# Fitting a nanobody to a bacterial DUF2185 domain-containing protein

The surface covered by this nanobody, on a bacterial DUF2185 domain-containing protein, combines two kinds of chemistry. Strands and a helix supply hydrophobic side chains, while a neighbouring loop carries a cluster of aspartates.

Target sequence: MKFPFEDAPNMATITCCHVIDREKPILYVSHDADDGMWQFLCGEVHELEDGKIVSLYKIFDMDNTVGALYKMPCGYCAERAAVTEGWTIRKK

Starting nanobody: QLQLVESGGGLVQAGGSMRLSCAASGTVIIMRVGWHRQAPGKQRELVAKITILSSSYDDSVKGRFTISRDNTKNTVYLQMNSLKVEDTAVYYCAATWLGFWEYSVWGQGTQVTVSS

Structure prediction before any mutation:
Amino acid sequence: MKFPFEDAPNMATITCCHVIDREKPILYVSHDADDGMWQFLCGEVHELEDGKIVSLYKIFDMDNTVGALYKMPCGYCAERAAVTEGWTIRKK
Amino acid sequence: QLQLVESGGGLVQAGGSMRLSCAASGTVIIMRVGWHRQAPGKQRELVAKITILSSSYDDSVKGRFTISRDNTKNTVYLQMNSLKVEDTAVYYCAATWLGFWEYSVWGQGTQVTVSS
């Protein structure tokens, strides 16, 4: 899948160490209303120390299935049960 | 466990300046950190917020207050200039991680009293 986001590929995003270390898949995505931040998380309850900052392109390179959410507006989040499942989108 | 400790409050004359500090026990760069205040008999209100991407201010303090962050000291500051009596309140810092808005951590607060 071609990089579909309108945001710059080098935009800072938040993920967790579990995703970066390839221990767990991305199961939760948030597009935050406060500042337009994207978050890509494994869906576990996290502590602050789990947080990592990476480029949007790095996330897409790791898991291009998040690209399906490219039009998800600010203030929304998406969840899925597994990488092979579709996203359920809801307003936060 | 993340902990936040406010300092820098006290008594100041109207028109004066004061800087509040919010020292964090963890890395502040990935946090949303807000300064809130609560005047007697009023609800707690957001005054200023800083994130990795931006900072923002309540209209009542724009141009007078500046929020900033020192990532090497894990500290967020609120510089308050041109203080008014109506700025009198207990000031709290609070932090959340963006994906966990419901996991707010609050400091104990620092009193700011502006005398006329």
């Amino acid at each position: 899948m071609k990089f579909p986001f309108e945001d710059a590929p080098n935009m800072a995003t938040i993920t967790c160490c579990h995703v970066i270390d390839r221990e767990k898949p991305i199961l939760y995505v948030s597009h935050d209303a406060d500042d337009g931040m994207w978050q890509f998380l494994c869906g576990e309850v996290h502590e602050l120390e789990d947080g990592k900052i990476v480029s949007l392109y790095k996330i897409f390179d790791m898991d291009n299935t998040v690209g399906a959410l490219y039009k998800m507006p600010c203030g929304y989040c998406a969840e899925r049960a597994a990488v092979t499942e579709g996203w359920t989108i809801r307003k936060k | 466990q993340l902990q936040l400790v406010e300092s820098g409050g006290g008594l100041v004359q109207a028109g004066g300046s004061m800087r509040l500090s919010c020292a964090a026990s963890g890395t502040v760069i990935i946090m949303r950190v807000g300064w809130h205040r609560q005047a007697p008999g009023k609800q707690r209100e957001l005054v200023a917020k800083i994130t990795i991407l931006s900072s923002s201010y309540d209209d009542s303090v724009k141009g007078r207050f500046t929020i900033s962050r020192d990532n090497t000291k894990n500290t967020v500051y609120l510089q308050m200039n041109s203080l008014k009596v109506e700025d009198t309140a207990v000031y709290y810092c609070a932090a959340t991680w963006l994906g966990f808005w419901e996991y707010s951590v609050w400091g104990q607060g620092t009193q700011v009293t502006v005398s006329s």

All structures, and all judgements of whether binding rose, fell or held, were computed rather than measured. Residues are numbered sequentially along each chain, without an antibody scheme.

In the starting model, the binder's CDR1 loop lay against target Leu48, Gly51 and Ile53, and CDR2 covered target Asp35 and Met37. Binder Arg32 and Lys49 formed salt bridges to the acidic loop, and CDR3 reached target Gln39 and Leu48. Each step was made on the best design so far and compared with it.

## Step 1: T27A

The T27A variant brought no predicted gain or loss and was not carried forward. Threonine and alanine alike only grazed target Leu48, so this CDR1 position apparently had little use for a hydroxyl group.

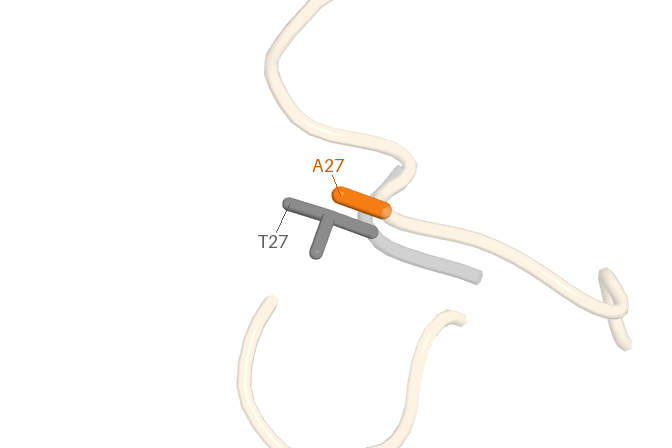
T27A, with the old side chain gray and the new one orange; target residues, blue in close-ups, are too distant to be drawn here. Only one of the repeated predictions is pictured each time, with dashes for its possible hydrogen bonds; the discussion ignores those that don't recur across predictions.

## Step 2: L53S

With L53S, recognition of the target was predicted to deteriorate. In CDR2, Leu53 had rested against target Asp35 and Met37, which a small, polar serine would probably cover poorly. The variant could not be placed reliably on the target, so its contacts are unknown.

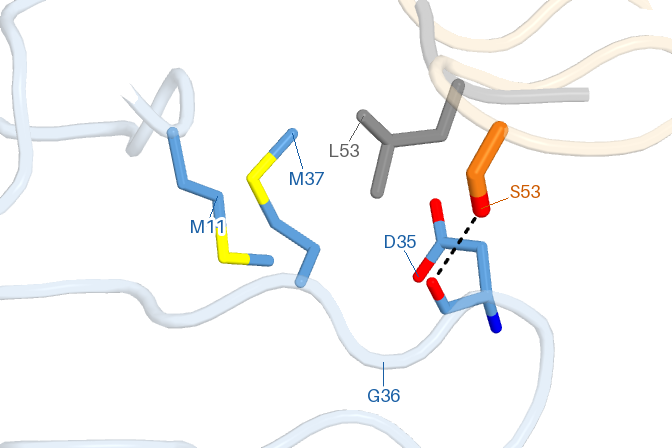
L53S beside target Met11, Asp35, Gly36 and Met37.

## Step 3: L53P

The L53P replacement weakened the modelled interaction. Again no dependable arrangement of the complex emerged. Proline restricts the backbone and, like serine, lacks leucine's reach, suggesting that target Met37 was better served by a longer nonpolar partner. The binder kept Leu53.

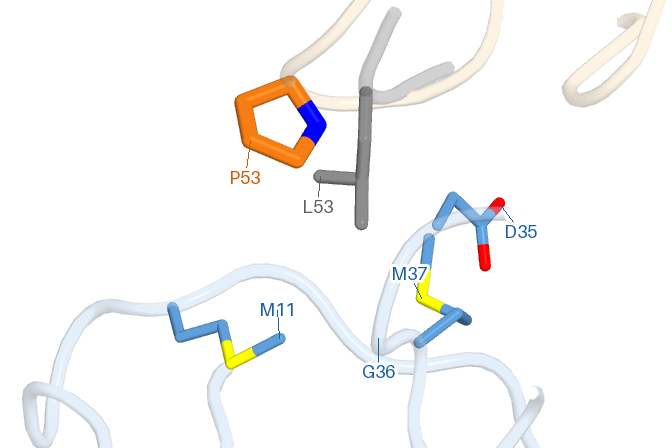
L53P beside target Met11, Asp35, Gly36 and Met37.

## Step 4: M31F

Predicted binding under M31F was impaired. The flexible Met31 of CDR1 had leaned on target Leu48. A rigid ring may be harder to accommodate there, although the variant's placement was too uncertain to show this.

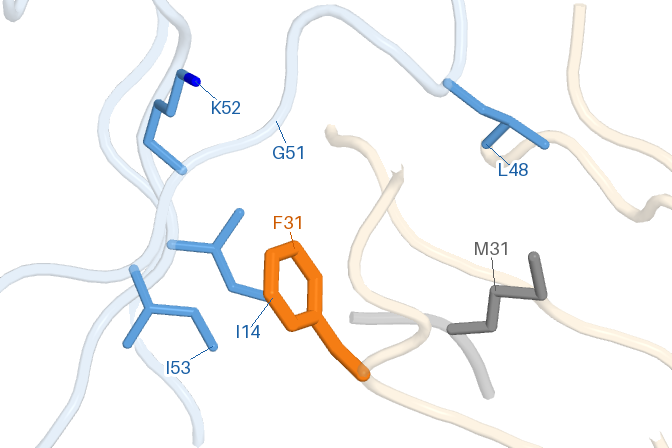
M31F near target Ile14, Leu48, Gly51 and Ile53.

## Step 5: W101E

The W101E variant was one to keep, predicted to bind far better. In CDR3, Trp101 had made no lasting contact with the target. Glutamate formed a salt bridge with target Arg90 and lay against target Lys92, while binder Leu98 gained contact with target Leu48. Exchanging an idle ring for a side chain that engaged the target plausibly explained the gain. This became the best design so far.

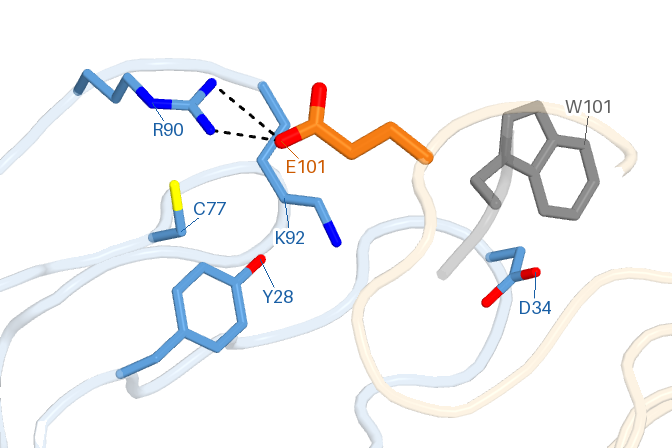
W101E with target Tyr28, Asp34, Cys77, Arg90 and Lys92.

## Step 6: M31P

Once M31P was made, computed recognition deteriorated sharply. Proline touched target Ile14 where methionine had touched Leu48, and the binder shifted. Despite new contacts elsewhere, binder Ile30 lost target Gly51 and Ile53. Proline may have distorted CDR1 and pulled its neighbour off the hydrophobic patch.

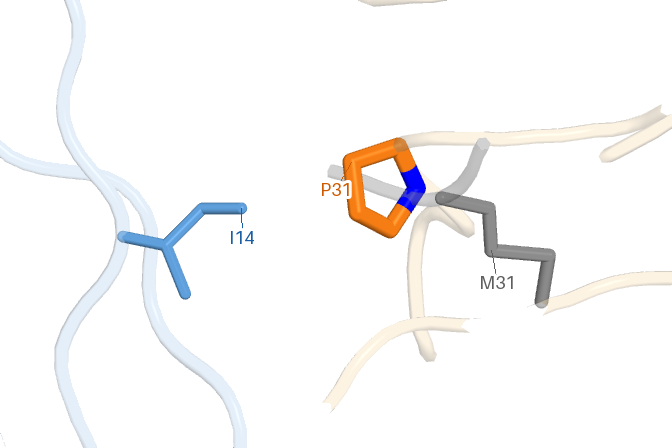
M31P near target Ile14, with the old binder laid onto the new pose.

## Step 7: S54G

The S54G replacement greatly weakened the predicted interaction. Ser54 of CDR2 had only brushed target Asp34 and Asp35. Glycine made no consistent contact, and binder Leu2 lost target Leu48. These small changes do not explain so large an effect, though glycine may have loosened the loop.

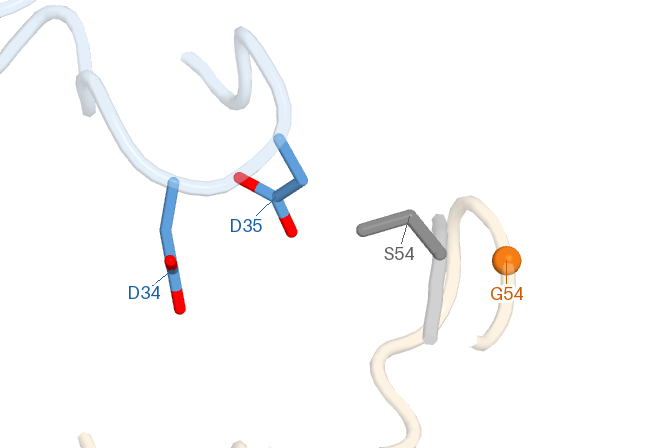
S54G beside target Asp34 and Asp35.

## Step 8: G99D and E101P

Modelled binding under G99D and E101P was severely impaired. Binder Gly99 had made a backbone hydrogen bond to target Gln39. Aspartate instead paired with target Lys92, but sat near the like charge of target Asp32. Proline gave up Glu101's contacts with target Arg90 and Lys92. Either replacement, or both, could have been responsible.

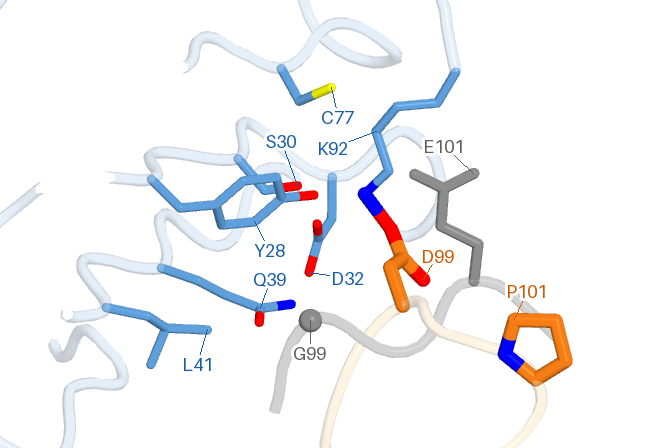
G99D and E101P with target residues including Asp32, Gln39 and Lys92.

## Step 9: I30L and M31P

The variant with I30L and M31P was dropped, being predicted to bind far worse. The binder shifted, its Pro31 again met target Ile14, and its Leu30 kept none of isoleucine's contacts with target Leu48, Gly51 and Ile53. Binder Arg32 also lost its salt bridge to target Asp34. M31P alone had already been very costly, leaving leucine's share unclear.

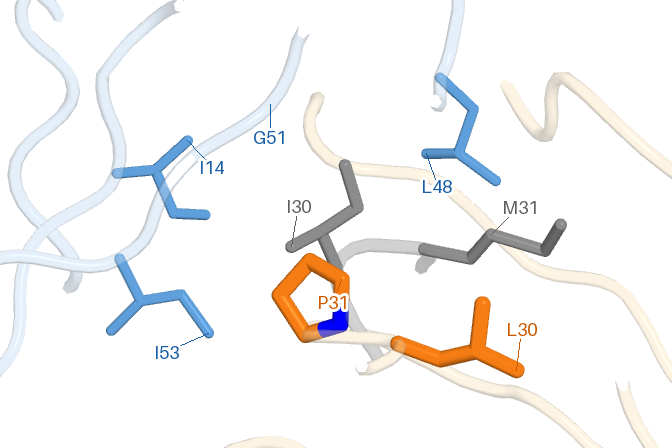
I30L and M31P near target Ile14, Leu48, Gly51 and Ile53.

## Step 10: L98F

With L98F, recognition was expected to deteriorate. Phenylalanine retained leucine's contacts with target His46, Leu48, Asp50 and Gly51 and added Ile14 and Leu41. However, binder Glu101 lost its salt bridge to target Arg90, and binder Leu2 left target Leu48. Accommodating the ring seemingly cost more than the extra packing returned.

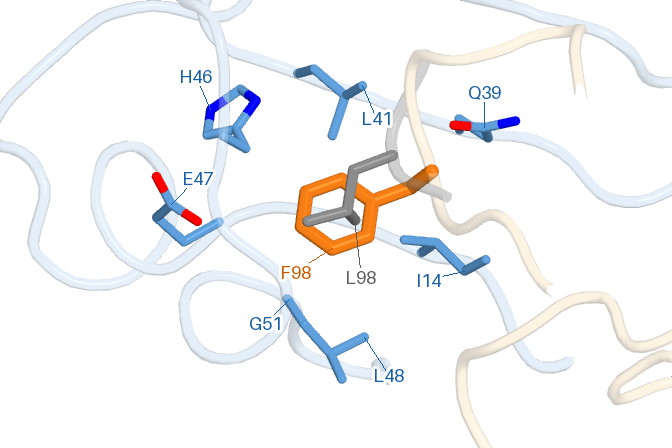
L98F among target residues including Ile14, Leu41, His46 and Leu48.

## Step 11: T27N and I30P

Together, T27N and I30P greatly weakened the computed interaction. Both original residues had touched target Leu48, and the isoleucine had also covered target Gly51 and Ile53. No trustworthy model of the new complex resulted. Losing that hydrophobic cover is a plausible cause, but the two replacements were not separated.

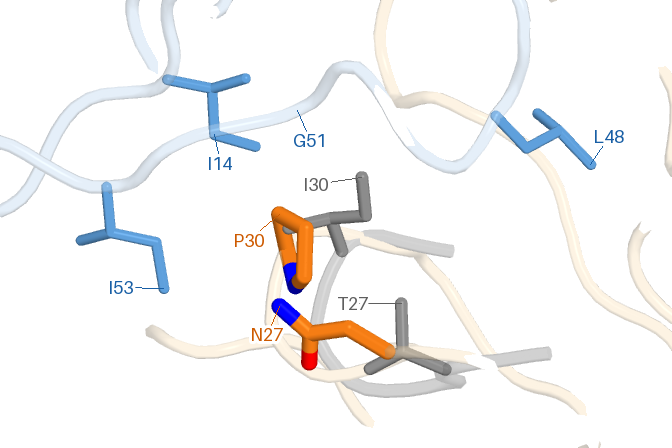
T27N and I30P with target Ile14, Leu48, Gly51 and Ile53.

## Step 12: F100R

Predicted binding under F100R was improved. Phe100 of CDR3 had merely skimmed target Val45 and His46. Arginine hydrogen-bonded to the backbone of target His46, as binder Trp97 now did too. Exposed backbone probably suited a long hydrogen-bond donor better than a nonpolar ring. F100R joined W101E in the best design so far.

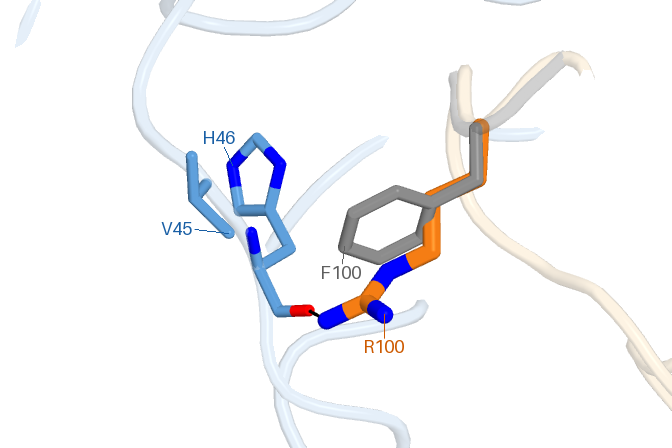
F100R beside target Val45 and His46.

## Step 13: M31Y

The M31Y variant was discarded, with far worse predicted binding. Tyrosine exchanged methionine's contact with target Leu48 for packing on target Ile14 and a hydrogen bond to target Asp32. The binder moved, and its Ile30 lost target Gly51. Phenylalanine, proline and tyrosine had all fared worse, suggesting that this position favored methionine's flexible shape.

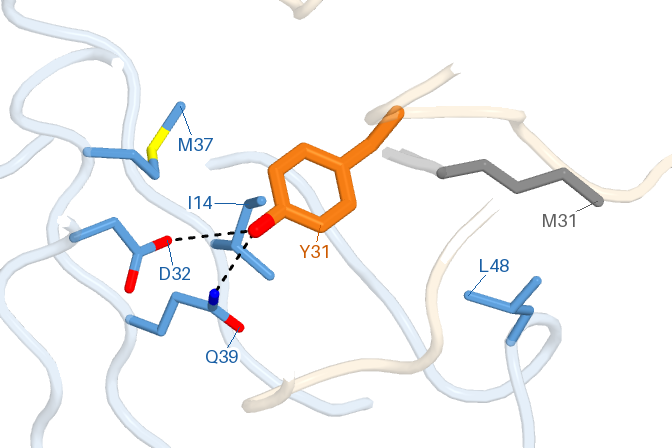
M31Y with target Ile14, Asp32, Met37, Gln39 and Leu48.

## Step 14: L98V and E101R

When L98V and E101R were made, modelled recognition improved. Binder Val98 traded leucine's packing for backbone hydrogen bonds to target Gln39 and Lys92. Binder Arg101 lay against target Val45, giving up glutamate's salt bridge to target Arg90.

The pose shifted as well. Binder Trp97 lost its bond to the backbone of target His46, but gained packing on target Ile14 and a hydrogen bond to target Gln39, while binder Leu53 reached target Met11. The benefit may have come from this reseating and cannot be assigned to either replacement alone. Both were carried forward.

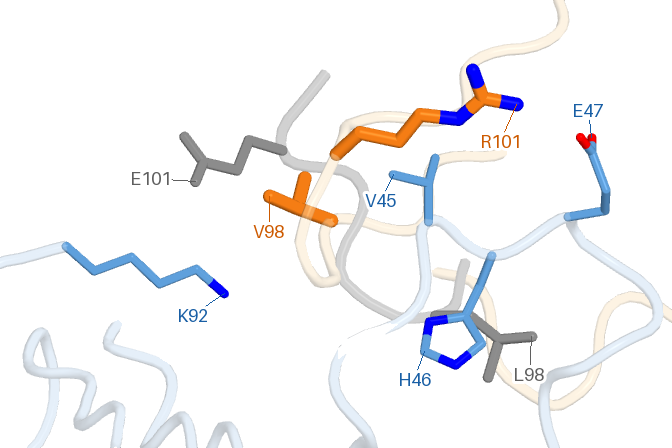
L98V and E101R near target Val45, His46, Glu47 and Lys92, with the old binder laid onto the new pose.

## Step 15: R32L and I52V

The pair R32L and I52V left the predicted interaction about the same and was not adopted. Binder Leu32 rested against target Asp34, where arginine had formed a salt bridge. Binder Val52 only grazed target Ala12, Met37 and Ile53, whereas isoleucine had packed against Ala12 and Ile53. The salt bridge appeared dispensable here, perhaps because water competes with surface ion pairs.

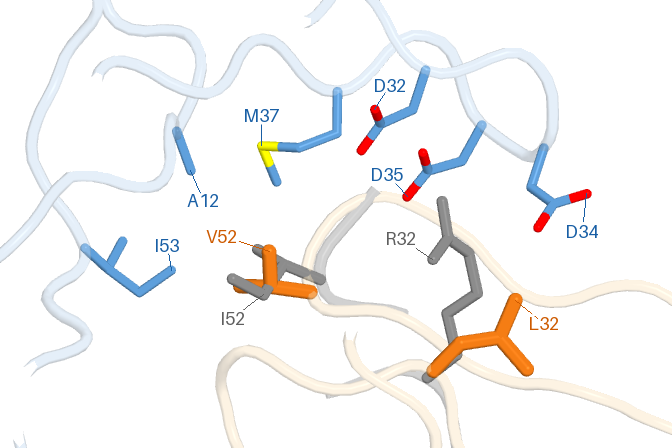
R32L and I52V with target residues including Ala12, Asp34, Met37 and Ile53.

## Step 16: T51S and V98I

Computed binding under T51S and V98I was heavily impaired. Serine preserved threonine's hydrogen bond and packing with target Asp35. Isoleucine replaced valine's backbone hydrogen bonds with packing on target Ile14, Cys16, Leu41 and His46, while binder Trp97 lost target Ile14 and Gln39. The larger side chain may have displaced the tryptophan, although a contribution from T51S cannot be excluded.

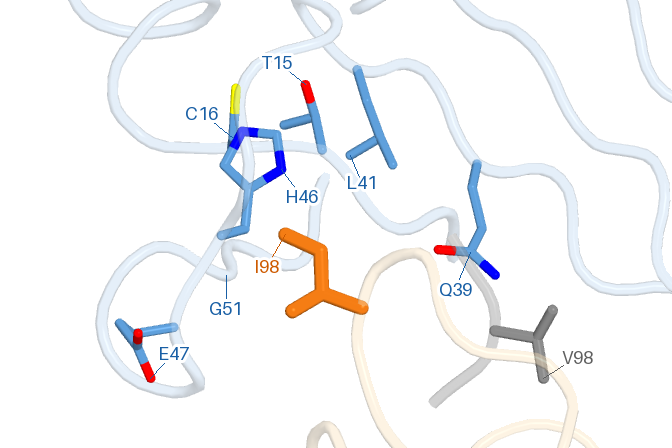
V98I near target Cys16, Gln39, Leu41 and His46, with the old binder laid onto the new pose.

## Step 17: I30L and R32Y

The variant with I30L and R32Y was set aside, as it was predicted to bind worse. Leucine touched the same target residues as isoleucine. Tyrosine replaced arginine's salt bridge to target Asp34 with hydrogen bonds to target Asp32 and Asp35 and packing on that loop. These contacts did not reveal which replacement was responsible.

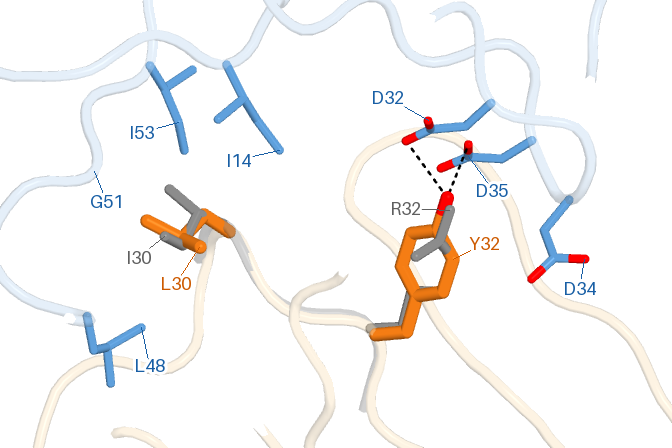
I30L and R32Y with target residues including Ile14, Asp32, Asp34, Asp35 and Leu48.

## Step 18: I52V

With I52V alone, recognition was predicted to continue essentially unaltered. The shorter side chain settled against target Met37 instead of Ala12 and Ile53, apparently an even exchange of nonpolar contacts. The binder retained Ile52.

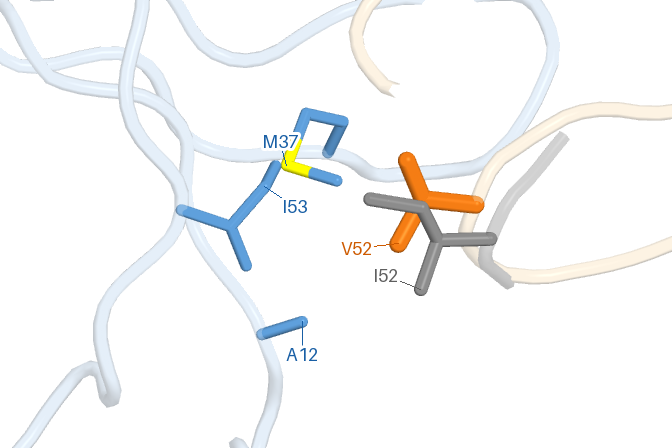
I52V beside target Ala12, Met37 and Ile53.

## Step 19: I30L

By itself, I30L weakened the predicted interaction and was not kept. Both isomers touched target Ile14, Leu48, Gly51 and Ile53, and binder Ile29 even gained contact with target Ile53, so the contacts do not explain the loss. Isoleucine's branching near the backbone may fit better. This replacement could also account for the decline in step 17.

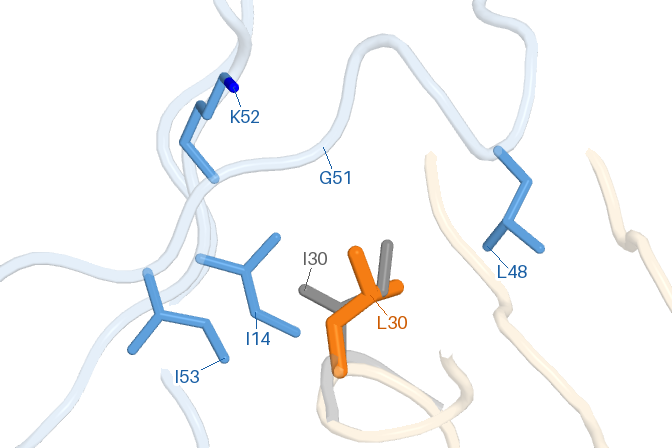
I30L among target Ile14, Leu48, Gly51, Lys52 and Ile53.

## The design with L98V, F100R and W101R

The best design overall came from step 14. It was predicted to bind far better than the start, with a confidently modelled interface. Its three differences all lay in CDR3, with position 101 reaching arginine by way of glutamate.

Final nanobody: QLQLVESGGGLVQAGGSMRLSCAASGTVIIMRVGWHRQAPGKQRELVAKITILSSSYDDSVKGRFTISRDNTKNTVYLQMNSLKVEDTAVYYCAATWVGRREYSVWGQGTQVTVSS

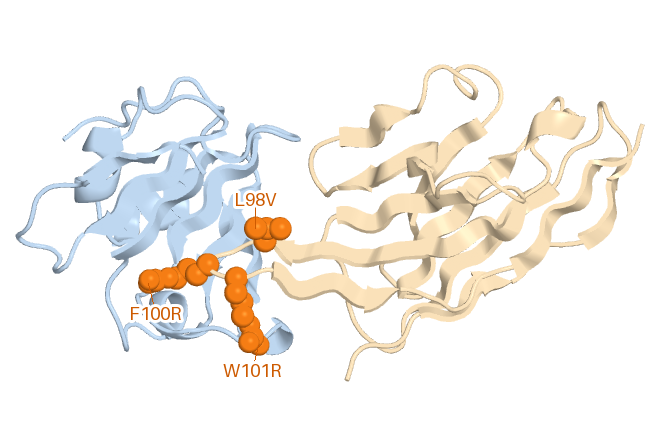
The final complex, with the target pale blue, the binder pale orange and side chains that differ from the start as orange spheres.

## What this target wants from a binder

The predictions favored closely fitted nonpolar cover for target Ile14, Leu48 and Ile53. On the binder, that meant isoleucine at 30 and flexible methionine at 31, alongside Trp97, which made broad contacts but was never replaced. Leucine was preferred at binder position 53, over target Met37, while 52 accepted isoleucine or valine.

At the target's acidic loop, binder Lys49 and Thr51 supplied a salt bridge and a hydrogen bond, though neither was tested alone, and Arg32 appeared replaceable. In CDR3, the predictions favored compact valine at 98 together with arginine at 101. They also favored arginine at 100, which in the final model lay against target Tyr28, hydrogen-bonded to the backbone of target Gly43 and formed a salt bridge with target Glu79.

The computed results argued against leucine at binder position 30, aromatic rings or proline at 31, serine or proline at 53, glycine at 54 and phenylalanine at 98. Added bulk and added contacts were poor guides on this surface unless the neighbouring residues also stayed well seated.